# Design review: a nanobody against a Myxococcus NTF2 family protein

A glutamine on a helix stands out at this site on the nuclear transport factor 2 (NTF2) family protein from Myxococcus: the starting nanobody contacts it through both framework and CDR2. All structures and effects on binding described here are computational predictions, not experimental measurements.

Target: MSPFAATLLATWLTAAPTDDLEAIRARVADYTEGVKSGDAARLQRAFHTEAKLLHVEPDGRLDIRPSSDFIQSAVQAPVPESEASVLQVDLHGSAAIVKVAMRTRRWSFIDYLTLLKVEGQWTIVNKAYHRAPRTNEDQRGAGP

Starting nanobody: EVQLVESGGGLVQAGGSLRLSCVASGIIISDDAMAWYRQPPGNERDWVATINGDKLFYADSVKGRFTVSRDNAKNTLYLQMNSLEPEDTATYYCWDHWDQIWGQGTLVTVSS

Here is the predicted structure of the unmutated complex.
């Protein structure tokens, strides 16, 4: 009688951080690709309805924009030439910060996306960002 | 530096017309998606109209009454507002999608 027939098939669901990383990257891609194509459904999946987009104007004033306004304008004005790269993902439990570099014709953006796992779904609840003019190194094929 | 400067606001009777202008400096807006927003007193900023190339978009509340346009030679965005209603009373803002900047706003007051 072989004692090896009792193979323990304890499937460990310890891959939750990996599953979370994949879900977070998918949600961020919904944002970046949604901007590129003007895809409302992707952008609505990416952002929580209460999410805000925030940055500081040159005069030091805080500018706050609801995600609904952002999504509407992104759908009306797709940016197919935009390029985006995920630079960092900092995940802990049900919260994450994702740093994204995004470039358009004229500007480079650094986004700090705050994500929460709300009712089992990762969603962007906040975007704080910085805008800078593109440098010569960033302006490949964009004219002088 | 990039600036958007709105003008043309003022007091107008209900049923009247007004033309707003947004002059851009530091950028050329001919290729940009441009929009008008408004903020009624004590309320959040609401989208009004967008122009992107040949595409025009309007909020339901202003369709048929407002027309967005631009004059590339003057680097200026316009909002023609007809059949004004008291509910159109707000500070009107110009928005450039590509540069993600606001103008300073121009006040429109529609009296009944």
């Amino acid at each position: 009688m072989s004692p090896f027939a009792a193979t323990l098939l304890a499937t460990w669901l310890t891959a939750a951080p990996t599953d979370d990383l994949e879900a977070i990257r998918a949600r961020v891609a919904d944002y970046t690709e949604g901007v590129k194509s003007g895809d409302a459904a992707r952008l609505q999946r990416a952002f929580h309805t209460e999410a805000k987009l925030l940055h500081v104007e040159p005069d030091g004033r805080l500018d706050i924009r609801p995600s609904s306004d952002f999504i509407q304008s992104a759908v009306q004005a797709p940016v197919p030439e935009s390029e985006a790269s995920v630079l960092q993902v900092d995940l802990h439990g049900s919260a994450a910060i994702v740093k994204v570099a995004m470039r358009t014709r004229r500007w480079s953006f650094i986004d700090y996306l705050t994500l929460l796992k709300v009712e089992g779904q990762w969603t962007i609840v906040n975007k704080a960002y910085h805008r800078a003019p593109r440098t010569n190194e960033d302006q490949r094929g964009a004219g002088p | 530096e990039v600036q958007l400067v709105e003008s043309g606001g003022g007091l107008v009777q209900a049923g009247g017309s007004l033309r707003l202008s947004c002059v851009a400096s530091g950028i050329i807006i001919s290729d940009d998606a441009m929009a008008w927003y408004r903020q009624p007193p004590g309320n959040e900023r609401d989208w009004v109209a967008t122009i992107n190339g040949d595409k025009l978009f309007y909020a339901d509340s202003v369709k048929g009454r407002f027309t967005v346009s631009r004059d590339n030679a003057k680097n200026t965005l316009y909002l023609q507002m007809n059949s004004l209603e008291p509910e159109d009373t707000a500070t009107y803002y110009c928005w450039d999608h590509w540069d993600q900047i606001w103008g300073q706003g121009t006040l429109v007051t529609v009296s009944s």

Numbering is sequential along each chain and follows no antibody scheme. The glutamine, target Gln76, meets binder Trp47, Thr50, Asn52 and Phe57. Binder Ala33 and His97 rest against target Ala77, while binder Trp98 lies against target Val79, Glu81 and Arg105. Every replacement is made in the binder, on the best design so far, called the template.

## Round 1: Trp95→Glu

Trp95→Glu, in CDR3, scores below the starting design. The tryptophan has no steady contact with the target, yet the glutamate variant cannot be placed reliably. Contacts do not explain the loss, though the ring may support the nanobody's own structure.

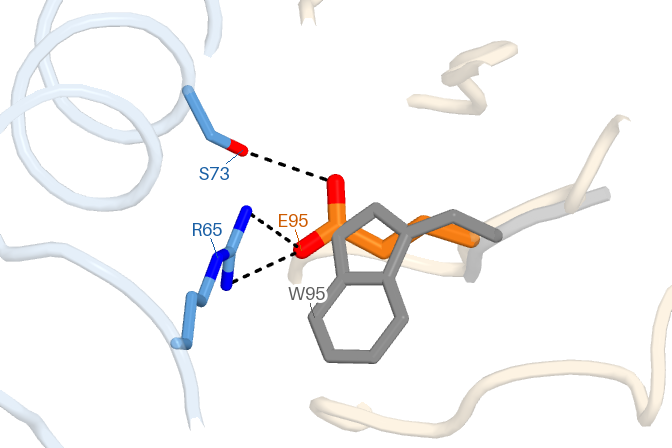
Trp95→Glu with target Arg65 and Ser73, showing the old side chain in gray, the new one in orange and target residues in blue. In every panel, a dashed line is a polar contact in that particular model; only those that persist from model to model count as bonds in the text.

## Round 2: Ala33→Val/Gln100→Tyr

Ala33→Val/Gln100→Tyr is predicted to improve binding, and both replacements enter the template. In CDR1, valine rests on target Ala77 as alanine did. In CDR3, glutamine only grazes target Phe109 and Arg131, whereas tyrosine lies against both and against target Trp107. Binder Trp98 also gains a backbone hydrogen bond to Trp107. A ring plausibly suits these flat aromatic and guanidinium groups, but this round cannot divide the credit.

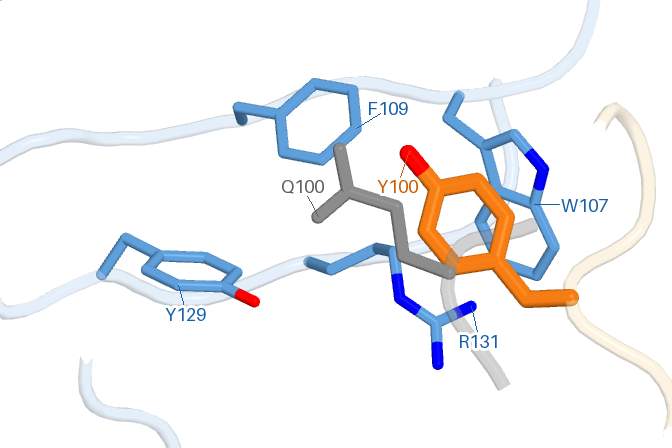
Gln100→Tyr with target Trp107, Phe109, Tyr129 and Arg131.

## Round 3: Asp99→Asn

The calculation favors Asp99→Asn, which is carried forward. This CDR3 residue trades packing and a salt bridge with target Arg106 for a hydrogen bond to it. The neutral amide may cost less to remove from water while still offering the arginine an oxygen.

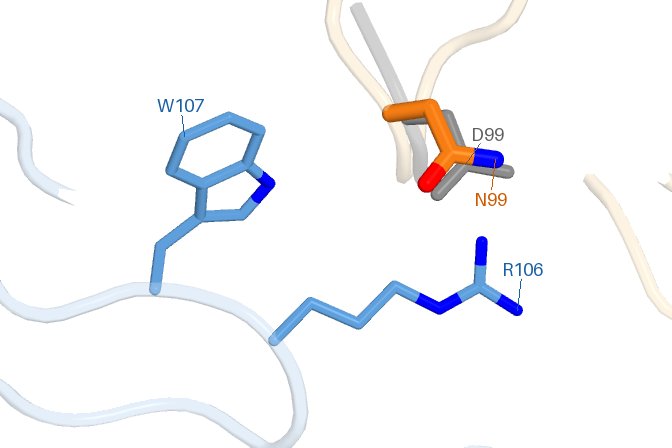
Asp99→Asn beside target Arg106 and Trp107.

## Round 4: Trp98→Phe

Trp98→Phe scores about level with the template, so tryptophan stays. The smaller CDR3 ring loses touch with target Ala77 but still meets Val79 and Arg106, and the backbone hydrogen bond to target Trp107 survives. A single ring appears to do most of the job.

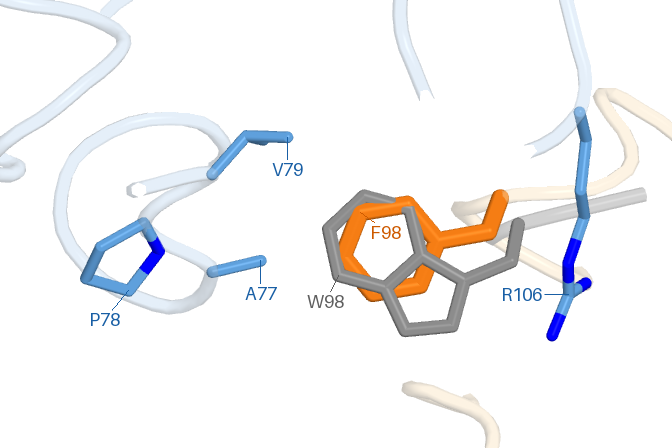
Trp98→Phe among target Ala77, Pro78, Val79 and Arg106.

## Round 5: Ile28→Phe/Asn99→Phe

Ile28→Phe/Asn99→Phe brings a large predicted loss. In the template, CDR1 Ile28 makes no lasting target contact and Asn99 hydrogen-bonds to target Arg106; the variant has no dependable binding arrangement. Phenylalanine's side chain cannot supply that bond, though either replacement could be responsible.

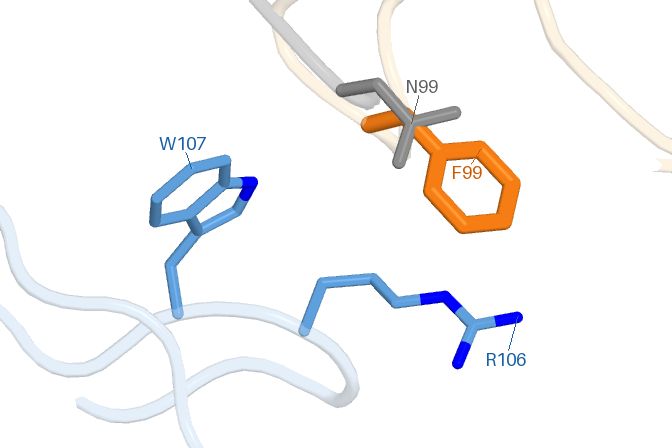
Asn99→Phe with target Arg106 and Trp107.

## Round 6: Asn99→Tyr

Asn99→Tyr is expected to reduce affinity. Tyrosine keeps a hydrogen bond to target Arg106 and adds packing against it, but the arginine loses its contact with binder Trp98 and the salt bridge it makes with binder Asp32 in the template. The larger side chain seems to engage Arg106 at its neighbors' expense.

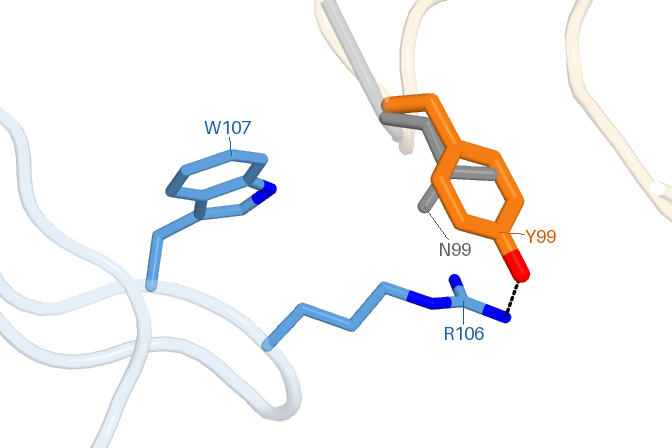
Asn99→Tyr alongside target Arg106 and Trp107.

## Round 7: Asp32→Glu

Asp32→Glu, in CDR1, gives a large predicted gain and joins the template. Both acids form a salt bridge with target Arg106, so the type of contact does not explain the difference. Glutamate's extra methylene may let the carboxylate reach the arginine with better geometry or less strain.

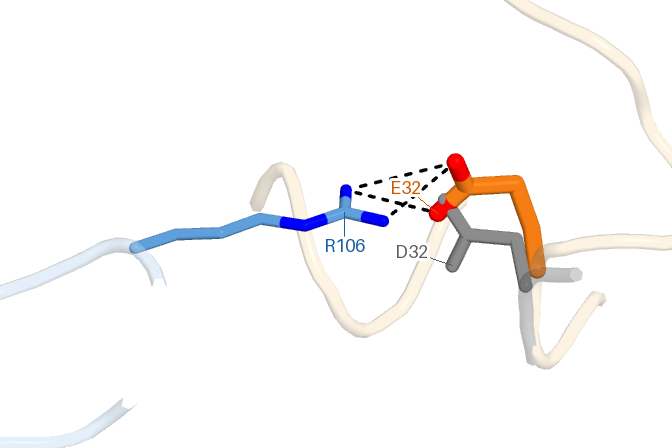
Asp32→Glu with target Arg106.

## Round 8: Phe57→Ser

Phe57→Ser, in CDR2, scores far below the template. Serine still touches target Gln76 and adds a hydrogen bond to it, while binder His97 gains contact with target Ala77. These additions apparently cannot replace the broad face that phenylalanine lays against the glutamine.

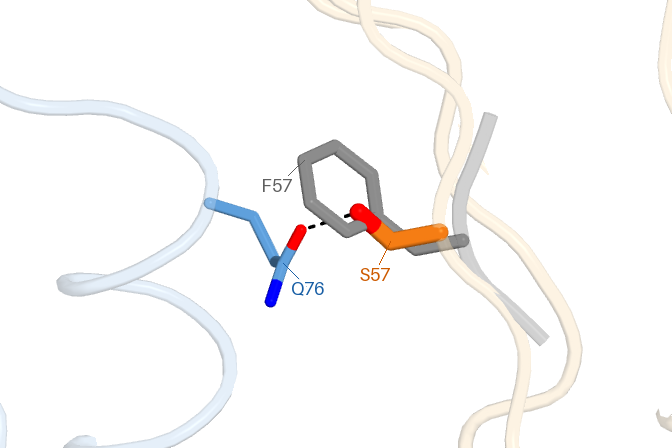
Phe57→Ser beside target Gln76.

## Round 9: Asn52→Gly

Asn52→Gly is strongly disfavored by the calculation. The CDR2 asparagine hydrogen-bonds to the backbone of target Gln76, and with glycine the nanobody's placement becomes uncertain. Removing the side chain may remove an anchor that holds the loop in register.

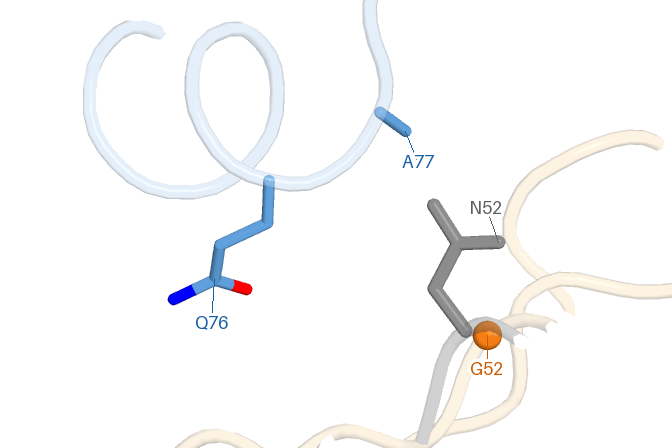
Asn52→Gly laid onto the template's pose, with target Gln76 and Ala77.

## Round 10: Tyr100→Ser

Tyr100→Ser is predicted to impair binding severely. Serine hydrogen-bonds to target Arg131 but gives up the ring's packing across Trp107, Phe109 and Arg131. Binder His97 picks up target Ala77, while framework Tyr37 loses its hydrogen bond and packing with target Asp69. This single replacement suggests that the tyrosine matters in its own right and helps seat the wider interface.

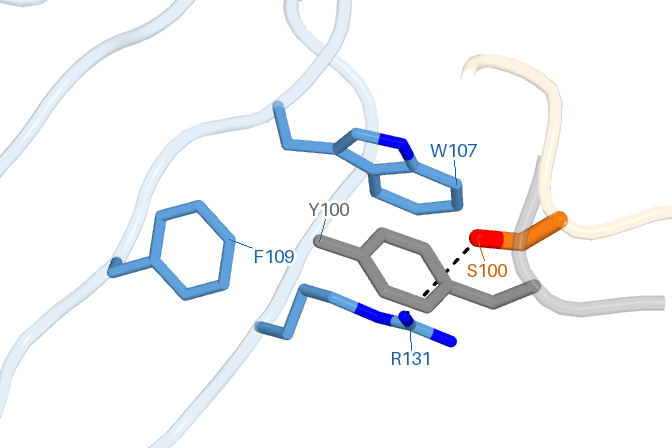
Tyr100→Ser with target Trp107, Phe109 and Arg131.

## Round 11: Thr50→Leu/Tyr100→Ala

A large predicted loss follows Thr50→Leu/Tyr100→Ala, and no trustworthy complex emerges. Leucine lacks the hydroxyl with which CDR2 Thr50 can hydrogen-bond to target Gln76, and alanine lacks the ring that covers target Trp107, Phe109 and Arg131. Their effects cannot be separated here.

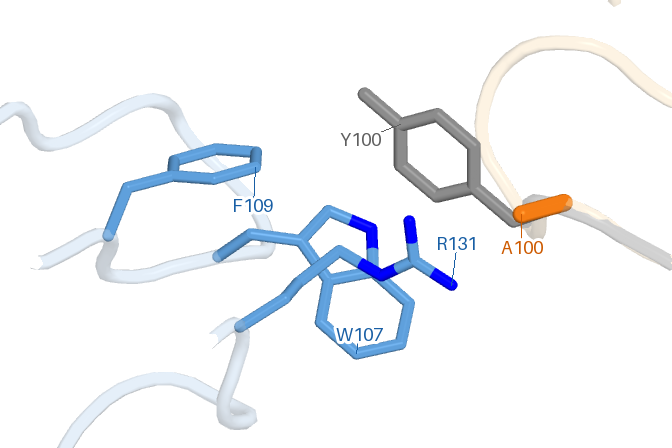
Tyr100→Ala laid onto the template's pose, with target Trp107, Phe109 and Arg131.

## Round 12: Asn52→Trp

Asn52→Trp is expected to reduce affinity sharply. The amide that bonds to the backbone of target Gln76 is gone, and the binding mode is unresolved. Since glycine also fares badly, the position seems to need asparagine's particular reach and polarity.

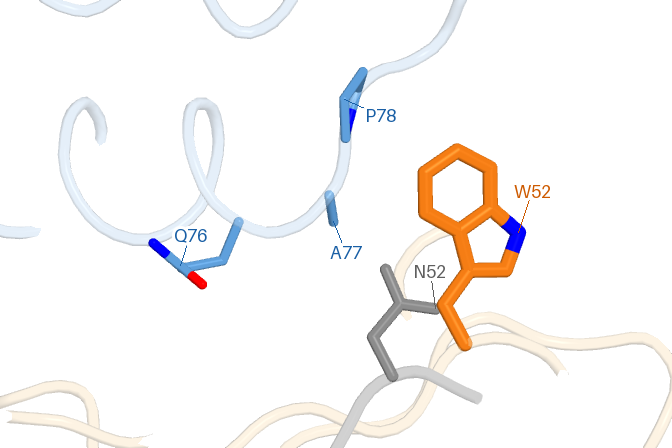
Asn52→Trp with target Gln76, Ala77 and Pro78.

## Round 13: Asp31→Glu/Asn52→Pro

Asp31→Glu/Asn52→Pro scores far below the template, with no reliable placement. CDR1 Asp31 only brushes target Arg106, whereas Asn52 holds the backbone of target Gln76. Proline cannot donate that hydrogen bond and constrains the loop, making it the likelier cause, although it is not tested alone.

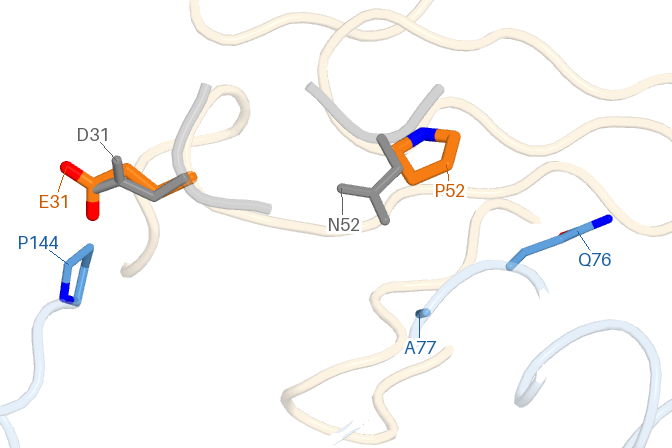
Asp31→Glu/Asn52→Pro with target Gln76, Ala77 and Pro144.

## Round 14: Val33→Asn

The calculation strongly disfavors Val33→Asn. Valine sits against target Ala77, while the asparagine variant finds no convincing fit. A polar amide is probably a poor partner for alanine's methyl group, which cannot replace the hydrogen bonds the amide makes with water.

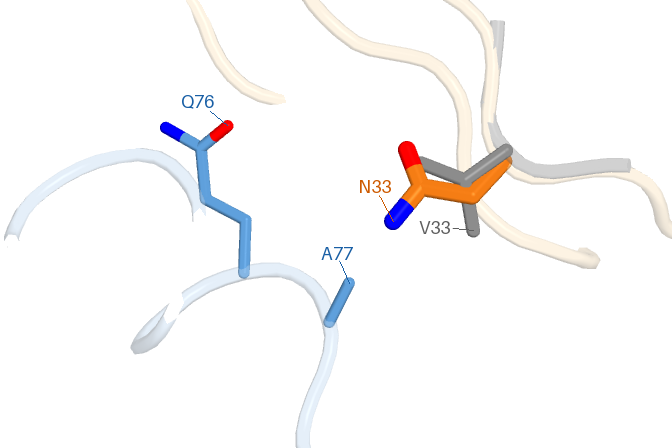
Val33→Asn laid onto the template's pose, with target Gln76 and Ala77.

## Round 15: Thr50→Ser

Thr50→Ser yields a predicted loss. Serine preserves the hydrogen bond to target Gln76 but no longer packs against it, and an added contact between binder His97 and target Ala77 does not compensate. Threonine's methyl group appears to provide useful packing.

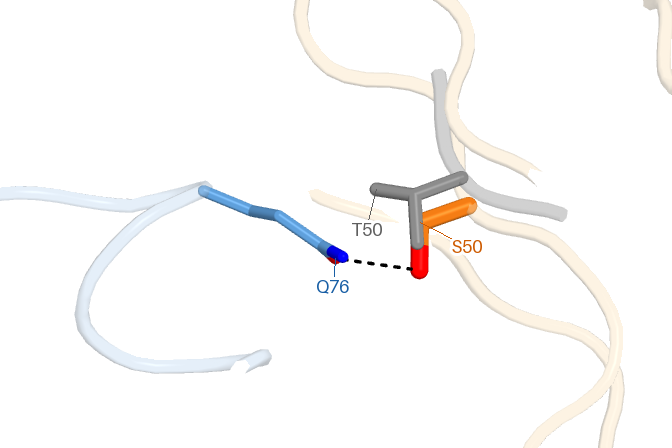
Thr50→Ser next to target Gln76.

## Round 16: Thr50→Leu

On its own, Thr50→Leu is predicted to impair binding greatly. Leucine keeps packing against target Gln76 but loses the hydrogen bond, the reverse of serine. The comparison suggests that the hydroxyl matters more than the methyl, though leucine's bulk may add to the cost.

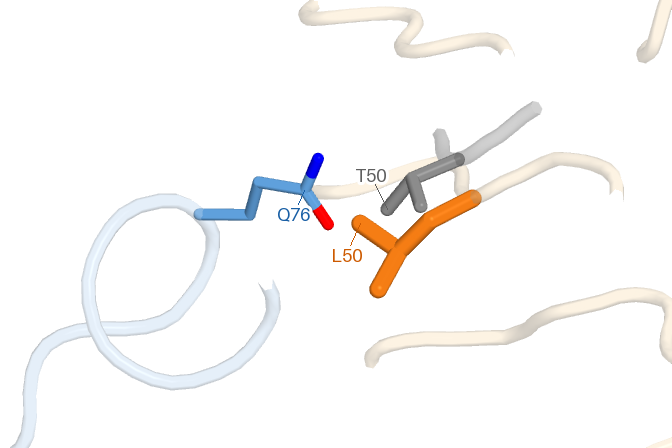
Thr50→Leu with target Gln76.

## Round 17: Asn99→Gln/Tyr100→Leu

Asn99→Gln/Tyr100→Leu is expected to reduce affinity markedly. Glutamine loses the hydrogen bond to target Arg106 and merely skims it and Trp107. Leucine meets target Trp107 and Arg131, with a backbone hydrogen bond to the latter, but misses Phe109. Either lost contact could contribute.

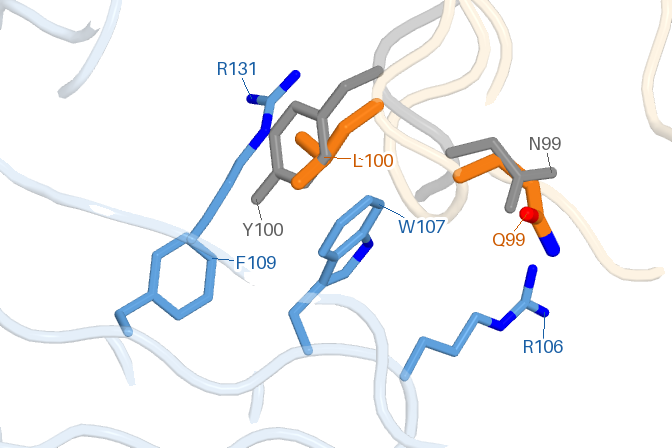
Asn99→Gln/Tyr100→Leu with target Arg106, Trp107, Phe109 and Arg131.

## Round 18: Val33→Ala/Trp98→Glu

Val33→Ala/Trp98→Glu scores far below the template. Alanine hardly reaches target Ala77. Glutamate keeps the packing with target Arg106 and the backbone bond to Trp107, and adds a salt bridge to the arginine, but it abandons target Ala77 and Val79 and approaches the like charge of target Glu81. Binder His97 gains contact with Ala77, while binder Tyr37 stops packing against target Asp69. Lost nonpolar contact and repulsion probably outweigh the new ion pair, with neither replacement isolated.

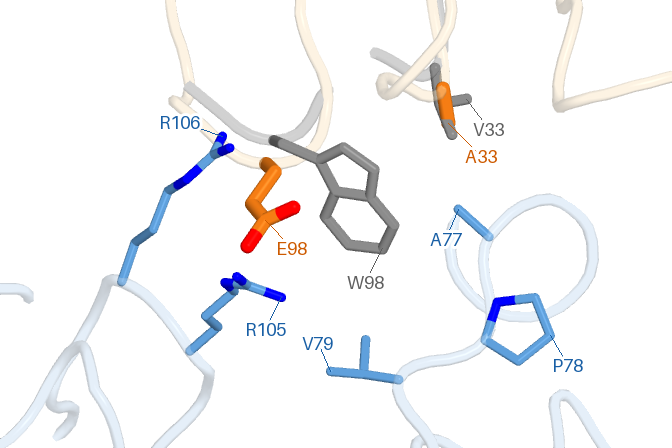
Val33→Ala/Trp98→Glu with target Ala77, Pro78, Val79, Arg105 and Arg106.

## Final design: Asp32→Glu/Ala33→Val/Asp99→Asn/Gln100→Tyr

The best design is the template set in round 7. It scores far above the start, and its interface is predicted with confidence.

Final nanobody: EVQLVESGGGLVQAGGSLRLSCVASGIIISDEVMAWYRQPPGNERDWVATINGDKLFYADSVKGRFTVSRDNAKNTLYLQMNSLEPEDTATYYCWDHWNYIWGQGTLVTVSS

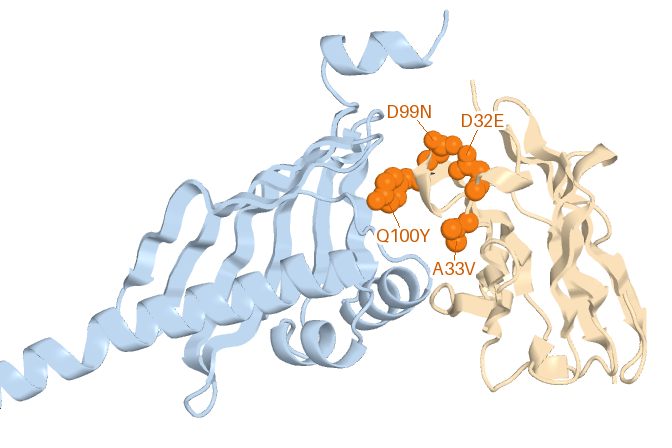
The final complex, with the target pale blue, the binder pale orange and side chains that differ from the start as orange spheres.

## What the target wants from a binder

Around target Gln76, the predictions favor close packing combined with well-placed hydrogen bonds: threonine at binder position 50, asparagine at 52 and a phenyl ring at 57. Neighboring target Ala77 is best matched by a compact nonpolar residue, valine, at 33. Binder Tyr37, Trp47 and His97 also contact the helix but remain untested.

At target Arg106, the calculation prefers the longer acid, glutamate, at binder position 32 and a small neutral amide at 99. It favors aromatic rings on either side of that amide: tryptophan or phenylalanine at 98 against target Val79 and Arg106, and tyrosine at 100 across target Trp107, Phe109 and Arg131.

The predictions argue against replacing binder Asn52, adding bulk at 50 or 99, or placing an acid at 95 or, less certainly, at 98 near target Glu81. They also discourage trading a well-packed ring for a small polar side chain, even when it makes a new hydrogen bond.